The target is a DUF6036 domain-containing protein from Gammaproteobacteria, and the binder is a nanobody. All structures and binding outcomes here are predicted, and none has been measured.

Target sequence: MNRSQLEHIIRASAAILATDQFVIVGSQSILGTYPEATGTFAESVEADLYPMDTPGNAEILSATIGEESHFHSTFGVYADGVSEETSILPAGWRDRLVKVQNENTAGAIGWCLDPTDLAIAKHIAGREKDNLFTAAMAQHGMIDESAFIERLETVDLPPEHRERVLRRFTAQTAAAGPRTDPTDPAECTA

Starting nanobody: QVQLQESGGGLVQPGGSLRLSCAASGFSISGFTLRWYRQAPGEEREFVAFISVDGRTTNYADSVKGRFTISRDNGKNTLYLQMNSLKPEDTAVYFCVAINVFGPFSWGQGTQVTVSS

Structure prediction before any mutation:
Amino acid sequence: MNRSQLEHIIRASAAILATDQFVIVGSQSILGTYPEATGTFAESVEADLYPMDTPGNAEILSATIGEESHFHSTFGVYADGVSEETSILPAGWRDRLVKVQNENTAGAIGWCLDPTDLAIAKHIAGREKDNLFTAAMAQHGMIDESAFIERLETVDLPPEHRERVLRRFTAQTAAAGPRTDPTDPAECTA
Amino acid sequence: QVQLQESGGGLVQPGGSLRLSCAASGFSISGFTLRWYRQAPGEEREFVAFISVDGRTTNYADSVKGRFTISRDNGKNTLYLQMNSLKPEDTAVYFCVAINVFGPFSWGQGTQVTVSS
Repeated sequence: MNRSQLEHIIRASAAILATDQFVIVGSQSILGTYPEATGTFAESVEADLYPMDTPGNAEILSATIGEESHFHSTFGVYADGVSEETSILPAGWRDRLVKVQNENTAGAIGWCLDPTDLAIAKHIAGREKDNLFTAAMAQHGMIDESAFIERLETVDLPPEHRERVLRRFTAQTAAAGPRTDPTDPAECTA
Repeated sequence: QVQLQESGGGLVQPGGSLRLSCAASGFSISGFTLRWYRQAPGEEREFVAFISVDGRTTNYADSVKGRFTISRDNGKNTLYLQMNSLKPEDTAVYFCVAINVFGPFSWGQGTQVTVSS
């Protein structure tokens, strides 16, 4: 989906629930930091989210604006209300959330994952589609390599699983070529 | 023409009360969830209160809970905010917003509330 479609889902979620803050996880959380992301980053029509203050109400979003809903058929995108446990995330991830709030969200707030935390969650999940997504992230300089390694240490993983994650991340980083400084706008090609 | 217009703002002493109104024109509020937001100088807009389409569910920011009451009158096409026990911290421009799940939304122009100590 594009940034405007994500903003619409935030607004619609706020129309359904009594709260106005939502945590956005999964692939479309990339739109918090990269609102113009296209190609591989825009393939999903699903936004994965839960209300920050009442995460147990996430299923109401799926029932109302989820897959095969009237919302989905009308706008071509949908929400999936997920649990807090759906993503395995490193320590401090809540303090790194990226705010999406503007006139188009009608004042409601979407809190998107930091791209490095998103990459960690996808590497841990390790599905074929997740690996394609993280490879594309590496190619576009979207992952802070030192932060990835440091933050991954805070996640409680079996040693073999941790090794698979590190091996894949290292291989994808090497295949992407020279590292770019995430604070240097001239090196960002996303 | 689709519009929301706030009114009822003004200058009030601490501990005082005001009732804000938000009148809709060009559309019916009956299909919309309704909210109040406020914005103090140099700050971002913050959530104040929510009321559901059927009026049965309300929610408030912790800073106003117990002092403010949101209500709607679909027959008058109007949203209200009853503000009691006002504090200097409540000084802000107050905005109403109406949101439909399927896309239409509208912001008001804002009304100034000033609580002078």

The site includes the target's helix from H8 to I16, its loop from A18 to D20, a stretch from K99 to A108, and an aromatic patch of H70, F71 and F75. Numbering runs sequentially along each chain rather than by an antibody scheme. Every change is in the binder, and each step is built on and compared with the running best.

## Step 1

In CDR3, V101 touches target A15 and I16, and F102 touches target H70 and F71. What does V101I/F102Y do?

It ranks better and becomes the running best. I101 contacts target I16 and F71, while Y102 keeps the same partners. The longer isoleucine may bridge the helix and the aromatic patch, though either change could be responsible.

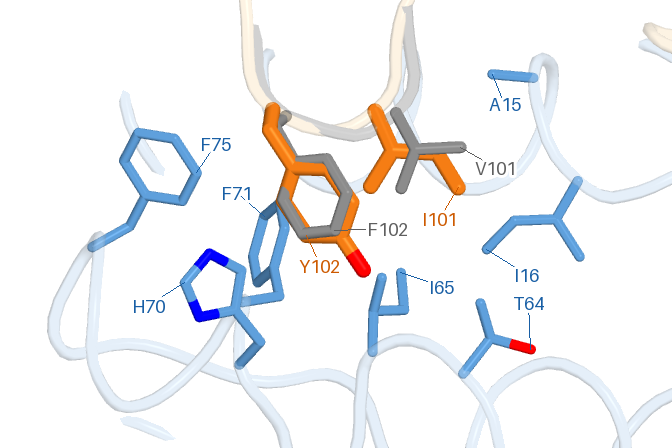
V101I/F102Y near target I16, H70 and F71, with old side chains gray, new ones orange and target residues blue. Each close-up shows one of several predicted models, with close polar atoms joined by dashes; only those that persist from model to model count as bonds in the text.

## Step 2

T33 in CDR1 rests on target A15, and Y102 on target H70 and F71. How does T33S/Y102F fare?

Predicted binding is reduced, so the pair is dropped. Both positions keep their partners, leaving the decline unexplained.

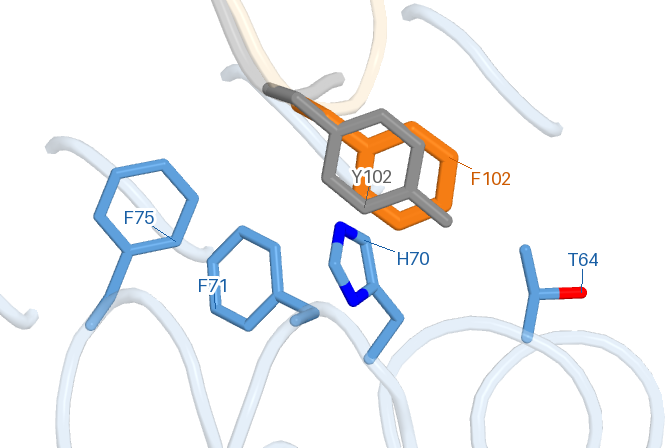
Y102F beside target H70, F71 and F75.

## Step 3

Y102 lies against target H70 and F71, while P104 in CDR3 has no lasting contact. What follows from Y102F/P104G?

This is a better predicted binder, and both changes are kept. F102 adds target F75, and the backbones of F102 and G103 hydrogen-bond to target H8 and R11. G104 makes no steady contact but may let the loop settle differently.

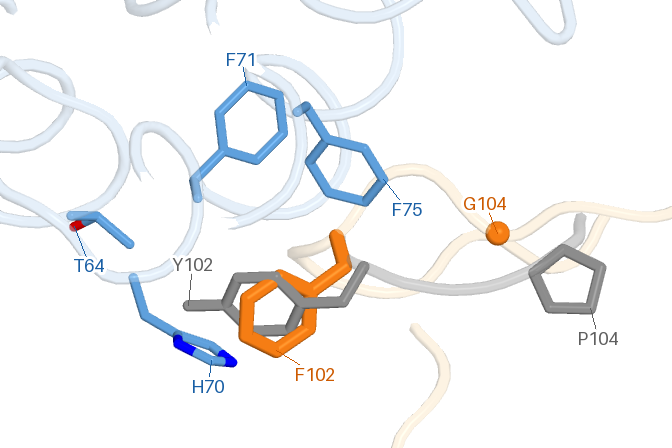
Y102F/P104G with target H70, F71 and F75.

## Step 4

R35 in CDR1 packs against target A14 and hydrogen-bonds to its backbone, while N100 in CDR3 grazes target A12 and A15. How does R35V/N100Q rank?

It ranks far worse and is discarded. No reliable pose emerges, possibly because valine lacks arginine's reach and hydrogen-bond donors.

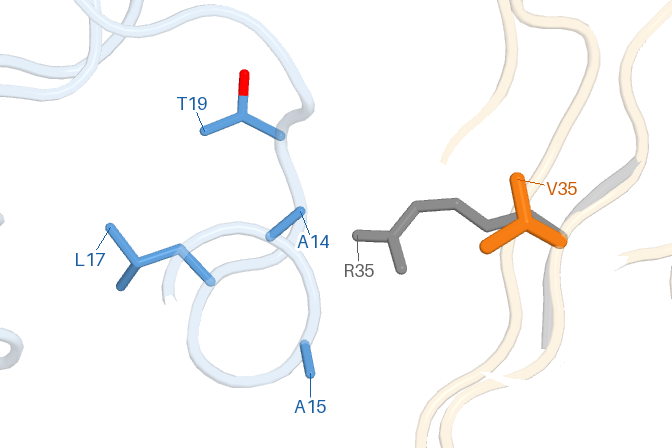
R35V overlaid on the earlier pose, near target A14 and T19.

## Step 5

F50 in CDR2 contacts target A18, and F105 in CDR3 contacts target R11, N104 and A106. What about F50R/F105M?

The pair is predicted to impair binding severely and is dropped. The binder's placement becomes uncertain. A charge beside alanine, or the loss of a flat ring at 105, could be the cause.

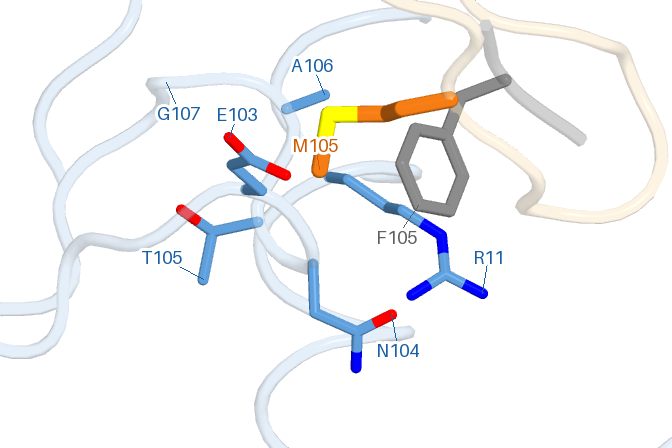
F105M overlaid on the earlier pose, near target R11, N104 and A106.

## Step 6

T57 in CDR2 brushes target A18, and the G103 backbone hydrogen-bonds to target R11. What does T57S/G103P do?

Predicted binding is greatly reduced, and the running best stands. S57 still brushes target A18, and P103 meets target H8 and F75, but the backbone bonds from 102 and 103 disappear. Proline may constrain the loop unfavorably.

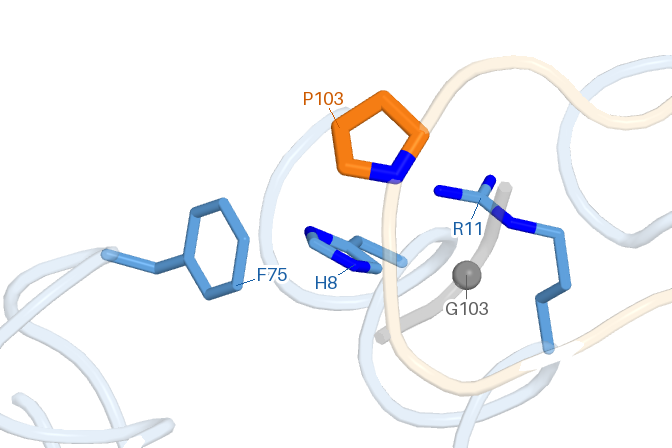
G103P near target H8, R11 and F75, with the old binder overlaid on the new pose.

## Step 7

R35 engages target A14, and I101 sits against target I16. How does R35F/I101Y compare?

It is a much poorer predicted binder and is set aside. The model cannot dock it convincingly. Phenylalanine cannot replace arginine's hydrogen bonding, and tyrosine may crowd the target helix.

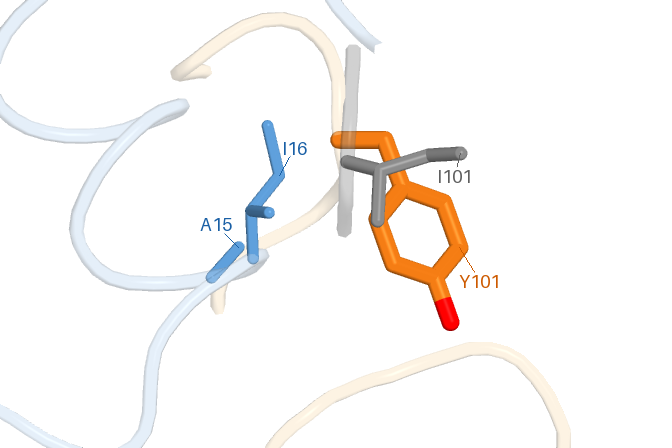
I101Y overlaid on the earlier pose, near target A15 and I16.

## Step 8

F50 touches target A18, and F105 touches target R11, N104 and A106. Where does F50W/F105Y land?

It ranks worse and is not kept. W50 hydrogen-bonds to the backbone of target A18, and Y105 to target N104, while binder N59 loses its bond to that A18. The new bonds may not repay the cost of burying polar groups.

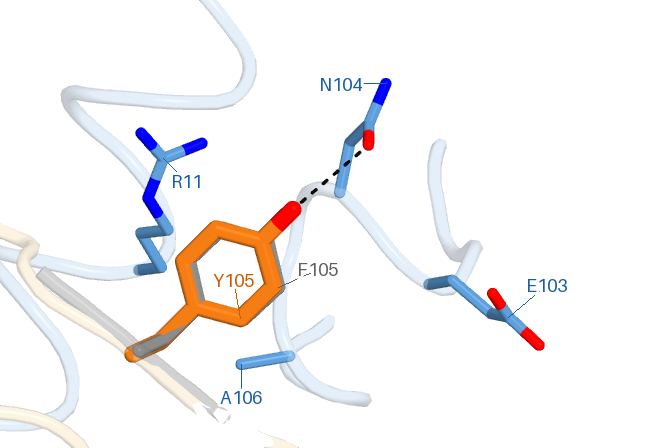
F105Y among target R11, E103, N104 and A106.

## Step 9

T33 and F50 rest on target A15 and A18, respectively. What is the effect of T33S/F50P?

It is predicted to be roughly neutral, so the running best stays. Both contacts persist, S33 bonds to the backbone of target A15, and R35 gains a salt bridge to target D20. The lost backbone bonds from 102 and 103 may offset these gains.

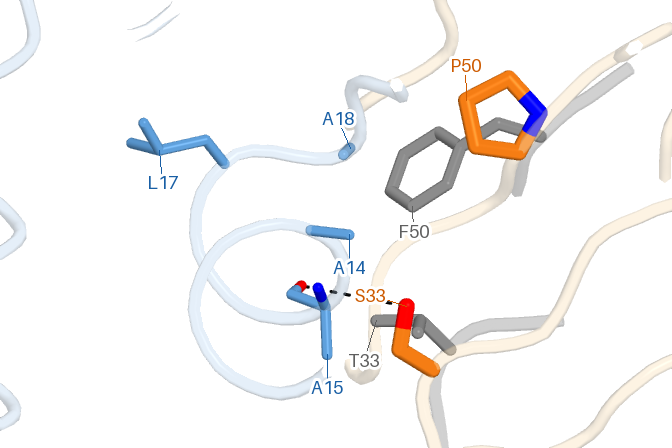
T33S/F50P beside target A15 and A18.

## Step 10

T33 meets target A15, while F105 meets target R11, N104 and A106. How does T33V/F105L do?

It is predicted to be strongly deleterious and is rejected. No trustworthy complex results. Leucine may be a poor substitute for the ring, though losing threonine's hydroxyl could also matter.

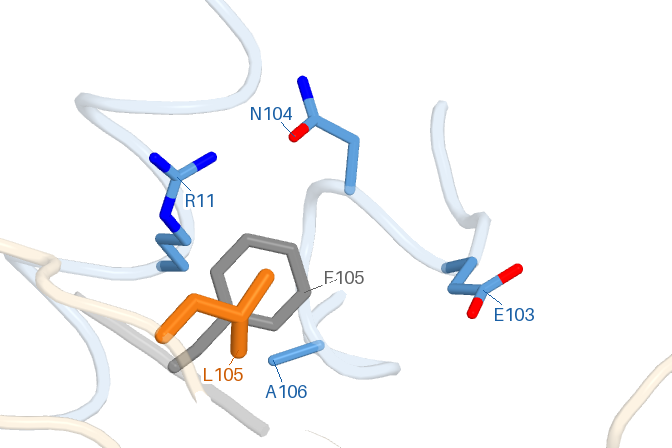
F105L near target R11, N104 and A106.

## Step 11

F50 contacts target A18, and the G103 backbone bonds to target R11. What comes of F50P/G103T?

Predicted binding is improved, making this the running best. P50 keeps target A18, while T103 has no steady partner. R35 leaves target A14 for a salt bridge with target D20 and a bond to the backbone of target T19. The same bridge appears with P50 in step 9, suggesting that proline makes room for it.

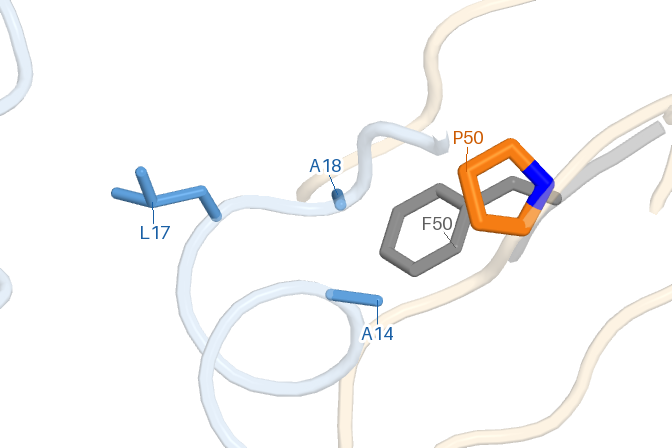
F50P near target A14, L17 and A18.

## Step 12

R35 now holds target T19 and D20, and P50 touches target A18. What does R35Q/P50V do?

It ranks far worse and is dropped. No dependable pose is found, perhaps because uncharged glutamine cannot form the salt bridge.

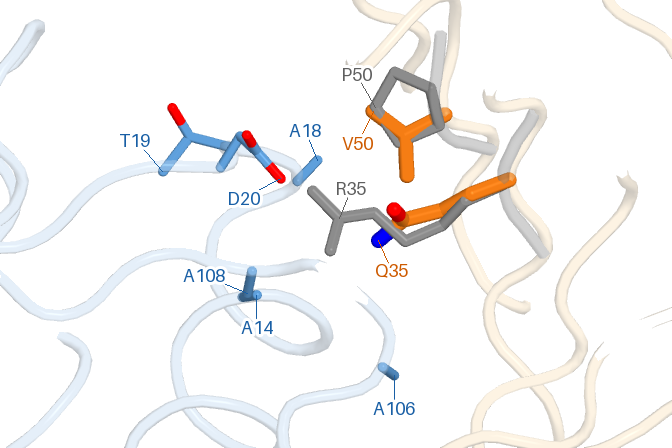
R35Q/P50V overlaid on the earlier pose, near target A18, T19 and D20.

## Step 13

P50 touches target A18, while I101 now touches target A12 and bonds through its backbone to target H8. How does P50F/I101V fare?

This is a poorer predicted binder, and neither reversion is kept. F50 retains target A18, and V101 contacts target I16 and F71. R35 returns to target A14 and loses its salt bridge, consistent with a ring at 50 restricting it.

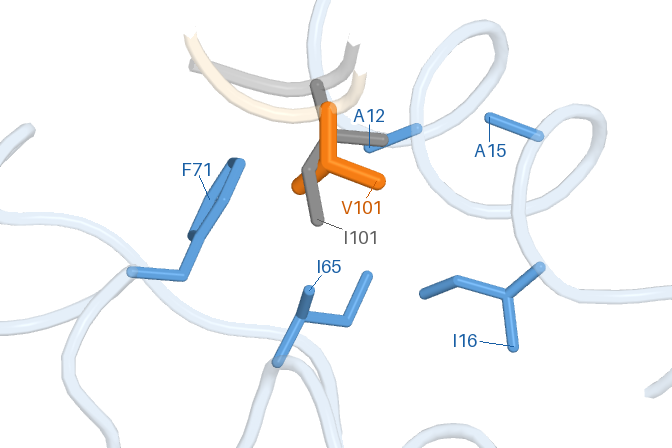
I101V near target A12, I16 and F71.

## Step 14

T57 lies on target A18, and F102 on target H70, F71 and F75. What about T57F/F102Q?

Predicted binding is sharply reduced, so the pair is discarded. The pose is unresolved. Polar glutamine probably suits the aromatic patch poorly, although bulk at 57 may contribute.

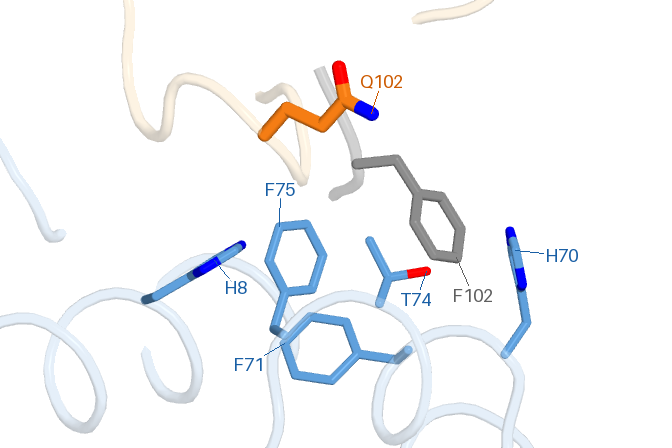
F102Q overlaid on the earlier pose, near target H70, F71 and F75.

## Step 15

R35 binds target T19 and D20, while F102 contacts the target's aromatic patch. How does R35F/F102L rank?

It ranks far worse, with no credible pose, and is set aside. Losing the positive charge, the ring at 102, or both could explain this.

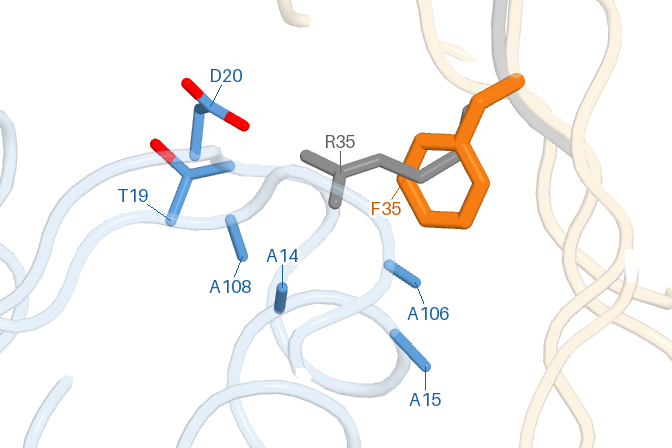
R35F overlaid on the earlier pose, near target T19 and D20.

## Step 16

P50 touches target A18, and F105 touches target R11, E103 and N104. What follows from P50I/F105K?

The pair is predicted to impair binding greatly and is not kept. The binder finds no convincing position. Lysine may be repelled by target R11, and isoleucine may fit poorly at 50.

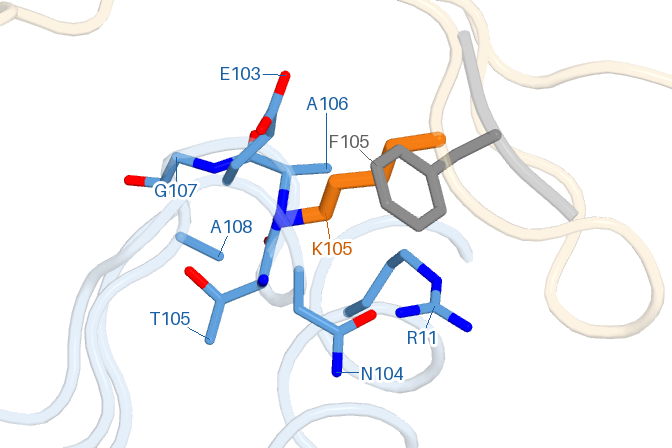
F105K overlaid on the earlier pose, near target R11, E103 and N104.

## What the target favors

The overall best comes from step 11 and carries F50P/V101I/G103T/P104G. It ranks far better than the start, and its interface is predicted with confidence.

Final nanobody: QVQLQESGGGLVQPGGSLRLSCAASGFSISGFTLRWYRQAPGEEREFVAPISVDGRTTNYADSVKGRFTISRDNGKNTLYLQMNSLKPEDTAVYFCVAINIFTGFSWGQGTQVTVSS

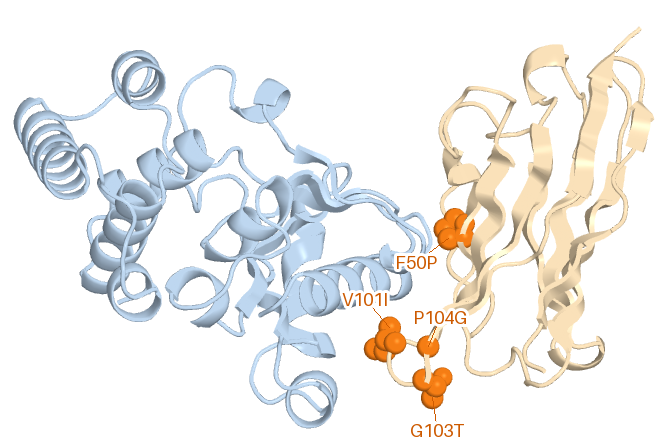
The final complex, with the target pale blue, the binder pale orange and side chains that differ from the start as orange spheres.

The predictions favor arginine at binder position 35, facing target D20, with compact proline at 50 against target A18. In CDR3 they favor isoleucine at 101 along the target helix, an aromatic ring at 102 on the target's aromatic patch, and phenylalanine at 105 beside target R11. The best design also keeps T33 and I99 on target A15, and the framework contributes Y37 and F47 at target D20, E44 at target K99, and W107 at target E103. Of these, only T33 is varied.

The predictions argue against replacing R35, removing the rings at 102 or 105, or placing proline at 103. Because changes always come in pairs, these preferences are inferred from patterns across steps rather than established for any single residue.